Designing a minibinder for ribosomal protein S18-alanine N-acetyltransferase

The target is ribosomal protein S18-alanine N-acetyltransferase from Myxococcia.

Target sequence: MAAARDTSARAALRIASAEDIPAILAIERASFASPWTEKMFADELKNEWSNVWVAEAGEPRRVVAFTVFWVACDEIHVLNVAVAPEERRRGHARLLLRSILAFGEHRRLSHVVLEVRPSNLGAQRLYQSLDFRPVGVRPRYYQDNGEDAILMVRMLRR

Starting binder: MRDREFFSRYGSLQGLVFRGREELGVDIFESDDLDEAIERLLELASPSMPIDRARRFLRQMAERYREYRPR

Structure prediction before any mutation:
Amino acid sequence: MAAARDTSARAALRIASAEDIPAILAIERASFASPWTEKMFADELKNEWSNVWVAEAGEPRRVVAFTVFWVACDEIHVLNVAVAPEERRRGHARLLLRSILAFGEHRRLSHVVLEVRPSNLGAQRLYQSLDFRPVGVRPRYYQDNGEDAILMVRMLRR
Amino acid sequence: MRDREFFSRYGSLQGLVFRGREELGVDIFESDDLDEAIERLLELASPSMPIDRARRFLRQMAERYREYRPR
Repeated sequence: MAAARDTSARAALRIASAEDIPAILAIERASFASPWTEKMFADELKNEWSNVWVAEAGEPRRVVAFTVFWVACDEIHVLNVAVAPEERRRGHARLLLRSILAFGEHRRLSHVVLEVRPSNLGAQRLYQSLDFRPVGVRPRYYQDNGEDAILMVRMLRR
Repeated sequence: MRDREFFSRYGSLQGLVFRGREELGVDIFESDDLDEAIERLLELASPSMPIDRARRFLRQMAERYREYRPR
């Protein structure tokens, strides 16, 4: 059956539920040395201004990426974006970010903001390709190694 | 200077964090008294900012930083 073996299936986004936490944690733990905990993701699912989305792909469909972002006042703050290691370089993070931008534009919000490590050049290049630009620094923001965070902003069409 | 104009102009919650450190010497990520630190930041808020919501947001941001280990 062609549908059962479609490894080229386009990723589709949906709102996460508690049933997604194991897959989200697996991606998180494979992506970061100091991963968020299960409790943190559970709390985000209950947080009134938080949005947790997953991208599904493949056959059978499975969660291959996720994002957590907050909508507060007139801005979106992207807290987390991660892609399963075997699914990287397939445009999943770009899809999530483009969808966040579209979501914010639809709601006529002012901008999207995020933090990124100076050492994370891949993420920086991705954000720059989506017209995020650096606007500030949070000194020694990352506790594991004392790195600053680069604060990047993408203005939304209003 | 340009960064300050951006955050001031848009009334950003992220701007309160940035300006709090730059203008008041208050850092919610390192403060021993988080409640006091947040209230000091809120003194910078524009009149149109929903203060109760901003307070909850700043607390959650600071608590997330303190509960998370750097990624």

All structures and binding effects described here are predicted by computation, and none has been measured.

Does Phe18Arg/Arg64Met loosen the binder's hold on the target? Yes, the predicted hold is reduced, so the starting design remains the incumbent, the best so far. Arg64, in helix 4, lies against target Trp36, Trp70 and Leu79 and forms a salt bridge with Glu44, which methionine cannot do. Phe18, in helix 2, only grazes the target. Losing the bridge is a plausible cause, but the variant cannot be placed reliably and either swap could be responsible.

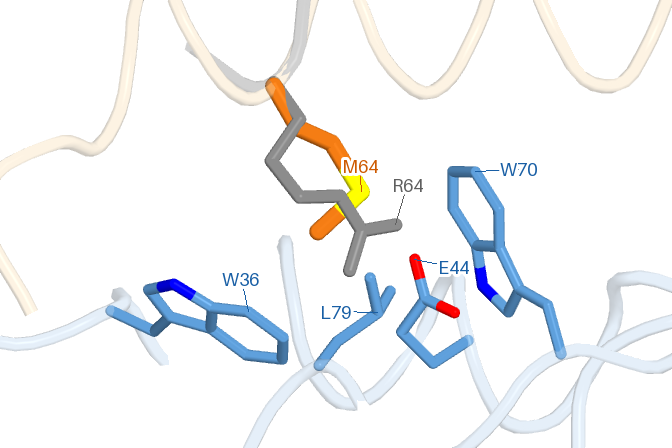
Arg64Met near target Trp36, Glu44, Trp70 and Leu79, with the old side chain gray, the new one orange and target residues blue. Here and below, any dashes link polar atoms that lie close in one sampled model; a bond that most other predictions lack is treated as absent in the text.

Does Asp3Glu/Arg53Phe improve the fit at the interface? No, predicted binding is about unchanged, and neither swap is kept. In the binder's opening loop, Glu3 reaches target Gly136 as well as Val135. In helix 4, Phe53 settles against target Trp49, Ala72 and Cys73, whereas arginine made little contact. Binder Tyr68 also gains hydrogen bonds, yet these additions bring no clear benefit.

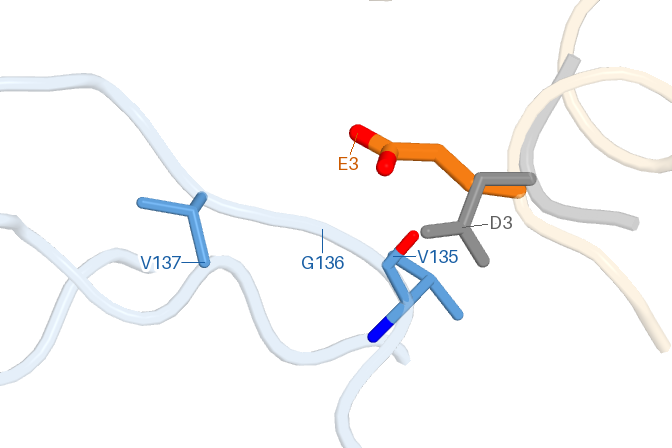
Asp3Glu beside target Val135, Gly136 and Val137.

With Arg53Ala/Tyr65Trp, does the binder become less sticky? No, it is predicted to be about equally sticky, and the incumbent stays. Ala53, like arginine, hardly meets the target. Further along helix 4, Trp65 keeps tyrosine's contacts with target Tyr141 and Gln143, apart from a side-chain hydrogen bond to Gln143. The position appears to tolerate a different aromatic ring.

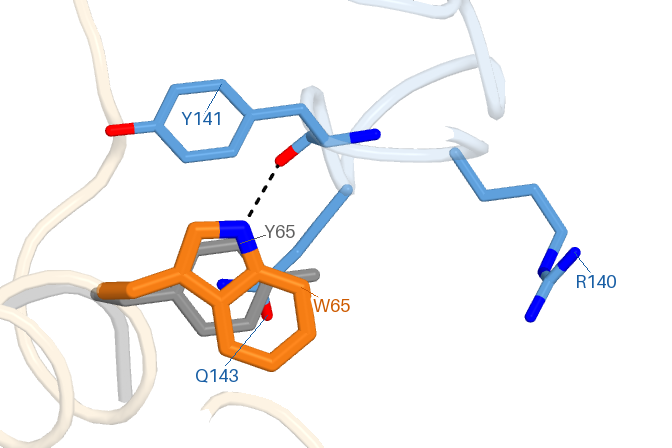
Tyr65Trp beside target Arg140, Tyr141 and Gln143.

Is Ser12Lys/Arg71Lys helpful, harmful or neutral? Neutral in the prediction, so it is not carried forward. Lys12, just before helix 2, loses serine's hydrogen bond to target Glu75. At the binder's tip, Lys71 still rests on target Phe32, Trp36 and Asn80, adding a salt bridge to Glu28 and a hydrogen bond to the Ser34 backbone. Gain and loss may cancel, or both may be small.

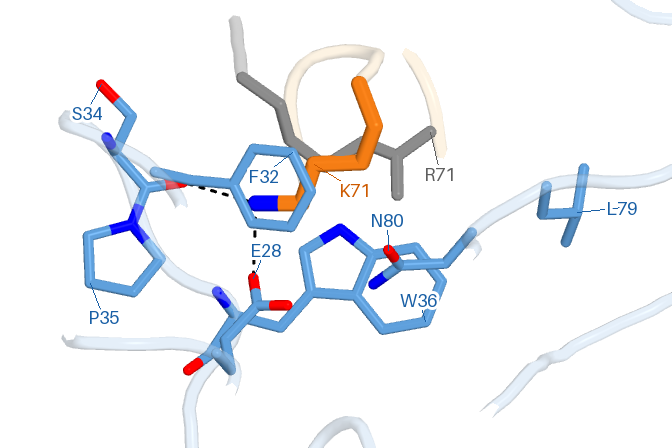
Arg71Lys near target Glu28, Phe32, Ser34, Trp36 and Asn80, with the old binder laid onto the new pose.

Is binding worse or better with Met49Phe/Gln60Arg? Neither, as computed binding stays about level and the incumbent stands. The binder's loop residue 49 gains a contact with target Cys73. In helix 4, Arg60 stays against target Trp49 and Trp70 but gives up glutamine's hydrogen bonds to Asn47 and Trp49. Those bonds may be dispensable, or the new phenylalanine may compensate.

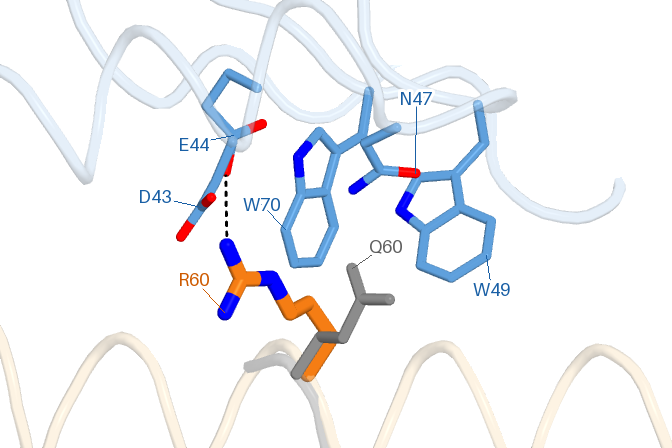
Gln60Arg among target Glu44, Asn47, Trp49 and Trp70.

Does Tyr10His/Met61Tyr make the binder stickier? Yes, it is predicted to be stickier and becomes the incumbent. Met61, in helix 4, only brushed target Trp70 and His77, whereas tyrosine presses on His77 and hydrogen-bonds to Glu115 and Arg138. A ring with a hydroxyl seems well suited to this polar patch. His10, in helix 1, also makes fuller contact with target Met155, so the credit cannot be assigned to one swap.

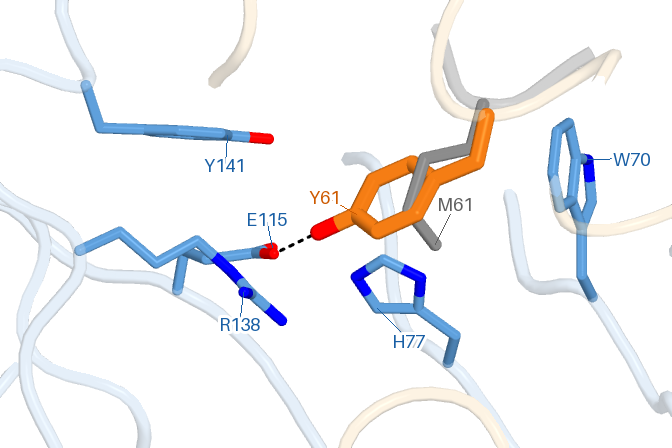
Met61Tyr among target Trp70, His77, Glu115, Arg138 and Tyr141.

Does Ser12Pro/Tyr65His weaken the binder's hold? Yes, the modelled hold is weaker, and the variant is dropped. His65 retains its hydrogen bond to the backbone of target Tyr141 but loses contact with Gln143. Pro12 touches target Cys73, whereas serine sat loosely near Glu75 and His111. Proline may constrain the entry into helix 2 unfavorably, though the two effects are not separated.

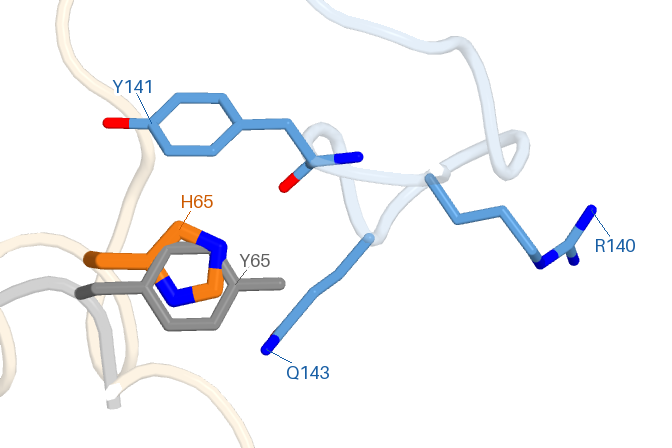
Tyr65His beside target Arg140, Tyr141 and Gln143.

Does Met1Trp/Met49Val improve complementarity with the target? No, predicted binding worsens, and the incumbent stays. At the start of the binder, Trp1 spreads over target Arg133, Pro134 and Val135, much more than methionine reached. However, Val49 loses a faint contact with target Cys73, neighboring binder Pro50 also leaves Cys73, and binder Phe6 leaves target Met155. These losses may outweigh the new surface covered.

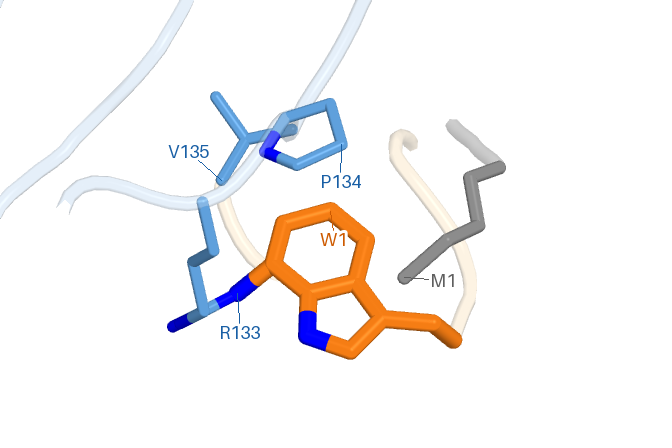
Met1Trp near target Arg133, Pro134 and Val135, with the old binder laid onto the new pose.

Does Val17Ala/Tyr68Arg help, hurt or make no difference? It hurts predicted binding badly and is discarded. In the incumbent, Val17 of helix 2 leans on target Arg138, and Tyr68 in the tail lies on target Met40. Alanine shortens one contact surface, while arginine brings charge to the other. Either could matter, but no trustworthy bound structure emerges to show how.

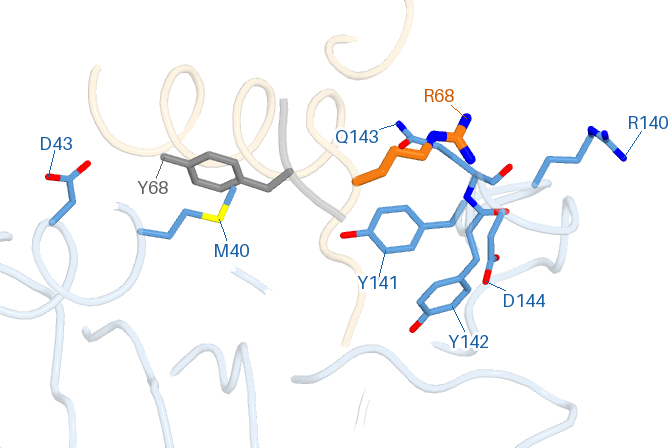
Tyr68Arg near target Met40, Asp43, Tyr142 and Gln143, with the variant laid onto the earlier design's pose.

Is binding worse or better with Met1Ile/Phe29Ile? Far worse by prediction, with no dependable pose, so neither swap is kept. Binder Met1 scarcely touched the target, while the loop residue Phe29 lay against target Arg138 and Tyr141. A flat ring suits such neighbors better than branched isoleucine, which makes position 29 the likelier, though unproven, cause.

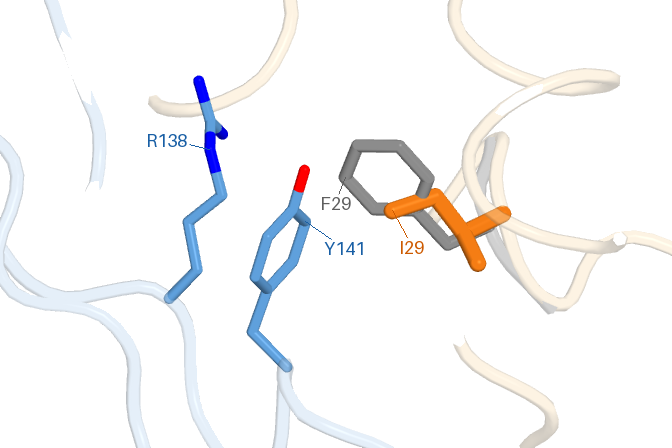
Phe29Ile beside target Arg138 and Tyr141, with the variant laid onto the earlier design's pose.

Does Phe7Leu/Arg71Ile make the binder stickier? No, it is predicted to be less sticky, and the incumbent remains. In helix 1, the smaller Leu7 keeps contact with target Val135 but no longer reaches Leu151. Ile71 keeps target Phe32 but loses Trp36 and the salt bridge to Glu28. Both ends of the binder give something up, so both may contribute.

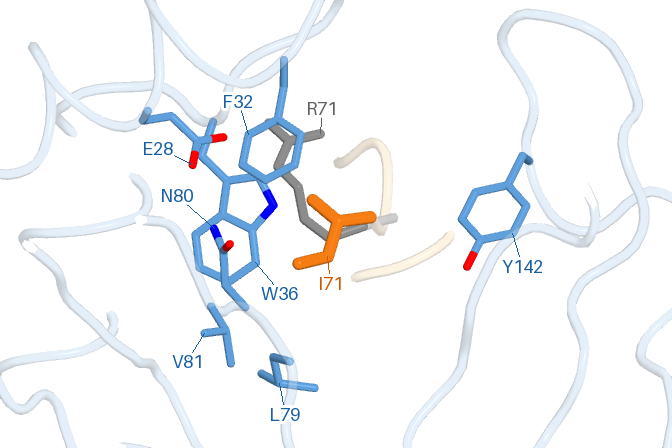
Arg71Ile near target Glu28, Phe32, Trp36 and Asn80.

Does Asp3Ile/Arg71Asp reduce how well the binder holds on? Yes, the computed hold is reduced, and the variant is set aside. Ile3 trades a backbone hydrogen bond with target Val135 for packing against Val135 and Gly136. Asp71 has no lasting contact with the target. Short and negative, it seems a poor replacement for an arginine that paired with target Glu28 and lay along Phe32 and Trp36.

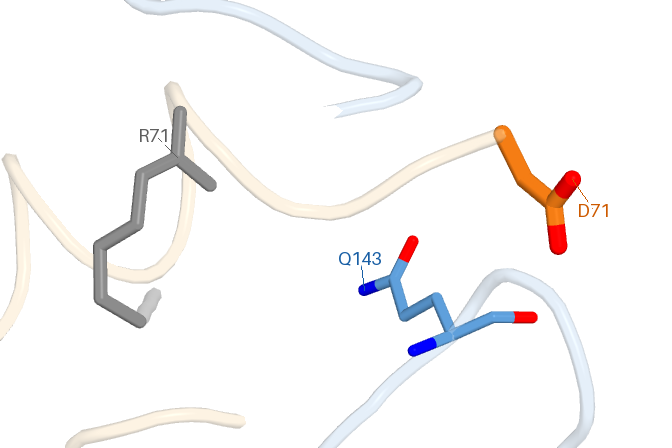
Arg71Asp with target Gln143, the old binder laid onto the new pose.

With Phe6Arg/Leu13Glu, does the binder lose some of its hold? Yes, the predicted hold is far weaker, and the incumbent stays. Phe6 of helix 1 covered target His111, Val153 and Met155, while Leu13 of helix 2 sat on target Ala72 and Cys73. Both swaps bring charge to largely nonpolar contacts, and Glu13 might also repel target Glu75. This is inference, since the variant's placement is uncertain.

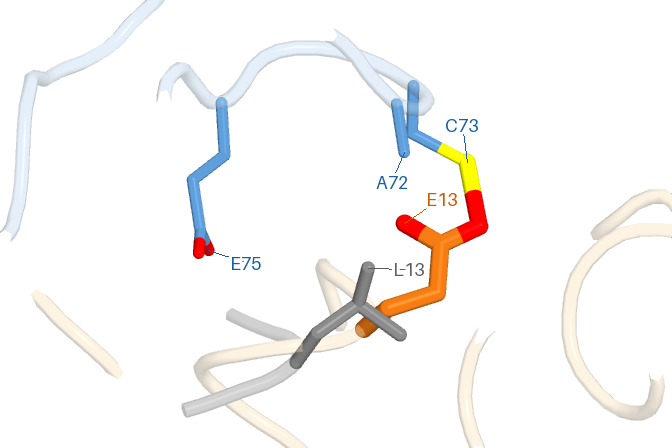
Leu13Glu beside target Ala72, Cys73 and Glu75.

Does Phe6Met/Gln14Tyr give a better match to the target? No, modelled binding worsens, and the swaps are dropped. Met6 keeps target Met155 but loses His111 and Val153. In helix 2, Tyr14 packs more broadly than glutamine and hydrogen-bonds to target Glu115, but forfeits the hydrogen bonds to His77 and Arg138. The added bulk apparently fails to repay what the pair removes.

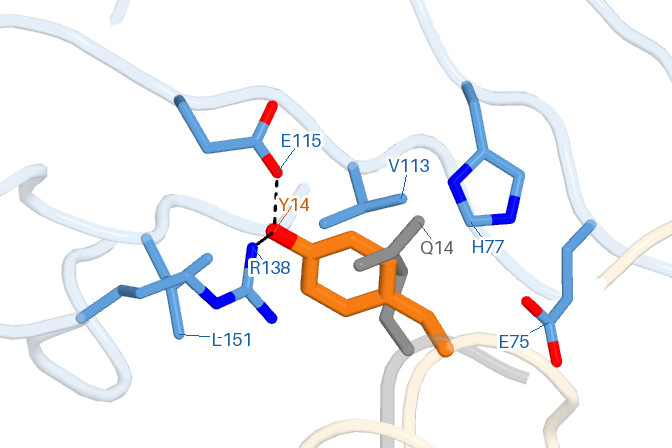
Gln14Tyr among target Glu75, His77, Val113, Glu115, Arg138 and Leu151.

With Ser12Met/Gln14Ser, does the binder become less sticky? Yes, it is predicted to be much less sticky and is not kept. Binder Ser12 had only glancing contacts, whereas Gln14 hydrogen-bonded to target His77 and Arg138 and touched Val113. Serine is probably too short to do the same, although without a reliable pose a penalty from Met12 cannot be excluded.

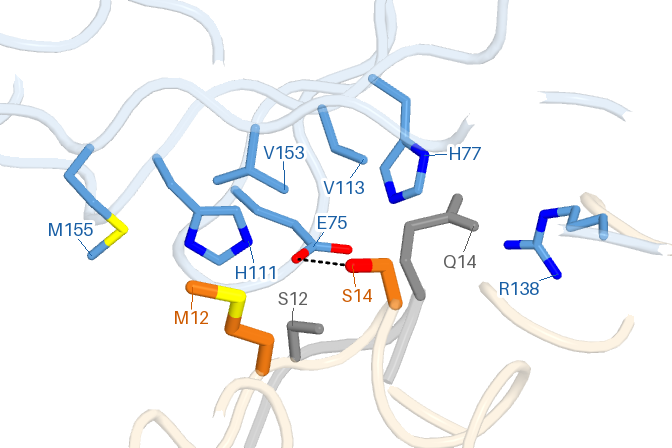
Gln14Ser and Ser12Met near target Glu75, His77, His111, Val113 and Arg138.

Is Arg2Val/Pro70Met helpful, harmful or neutral? It helps predicted binding, and the variant becomes the incumbent. In the opening loop, Val2 only skims target Val135, as arginine did, though it removes a positive charge that lay near target Arg133 in the starting design. In the tail, Met70 keeps target Tyr141 but loses Tyr142, which now hydrogen-bonds to the backbone of binder Arg71. Hydrogen bonds around binder Gln14 are both gained and lost, so the contacts offer no clear explanation.

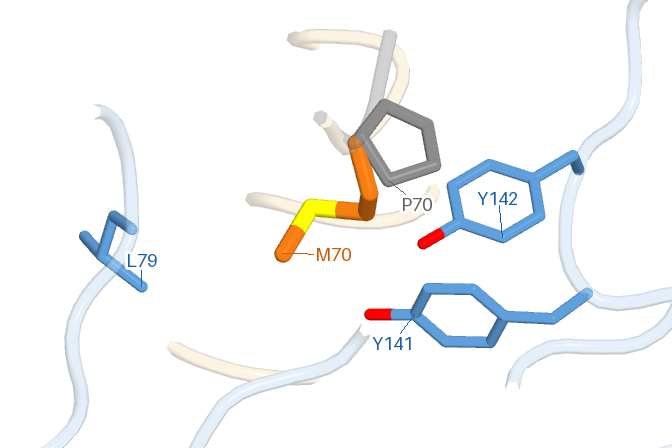
Pro70Met beside target Leu79, Tyr141 and Tyr142.

Is binding worse or better with Arg53Glu/Tyr65His? Better in the prediction, and both swaps are kept. Where arginine hardly engaged, Glu53 lies against target Ala72 and Cys73 and hydrogen-bonds to the Cys73 backbone. His65 preserves tyrosine's contacts with target Tyr141 and Gln143. Since histidine also appeared in the weaker Ser12Pro/Tyr65His variant, and phenylalanine or alanine at 53 came with no gain, the new hydrogen bond is an appealing explanation, but no variant isolates it.

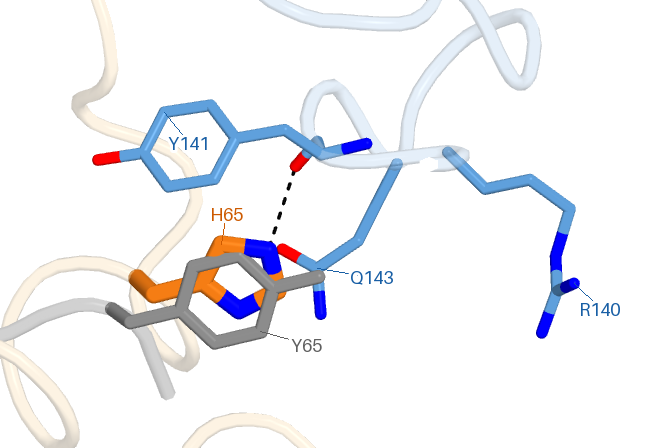
Tyr65His with target Arg140, Tyr141 and Gln143.

The best design overall carries Arg2Val/Tyr10His/Arg53Glu/Met61Tyr/Tyr65His/Pro70Met. It is predicted to bind far better than the starting design, and its interface is modelled with confidence.

Final binder: MVDREFFSRHGSLQGLVFRGREELGVDIFESDDLDEAIERLLELASPSMPIDEARRFLRQYAERHREYRMR

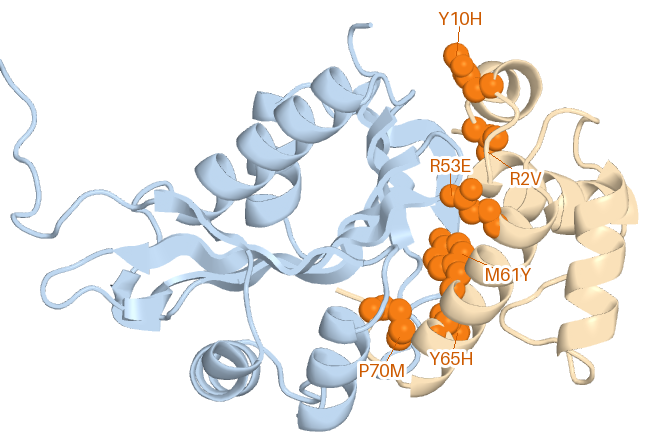
The final complex, with the target pale blue, the binder pale orange and side chains that differ from the start as orange spheres.

What does this target want from a binder? The predictions favor aromatic rings at binder positions 6 and 7, over target Val135, Leu151, Val153 and Met155. They also favor nonpolar Leu13 against target Ala72 and Cys73, and Val17 and Phe29 against target Arg138. The polar patch of target His77, Glu115 and Arg138 suits hydrogen-bonding side chains of suitable reach, here binder Gln14 and Tyr61. Long, positive side chains at binder positions 64 and 71 pair with target Glu44 and Glu28 respectively. Glutamate at binder position 53 reaches the target's Cys73 backbone, and position 65 accommodates a ring that can donate a hydrogen bond to target Tyr141.

Because the swaps came in pairs, these individual preferences are inferences. The predictions argue against placing charge at binder positions 6 and 13, shrinking 7, 14, 17 or 29, and removing the positive charge at 64 or 71. They give little support to adding bulk merely to touch more of the target.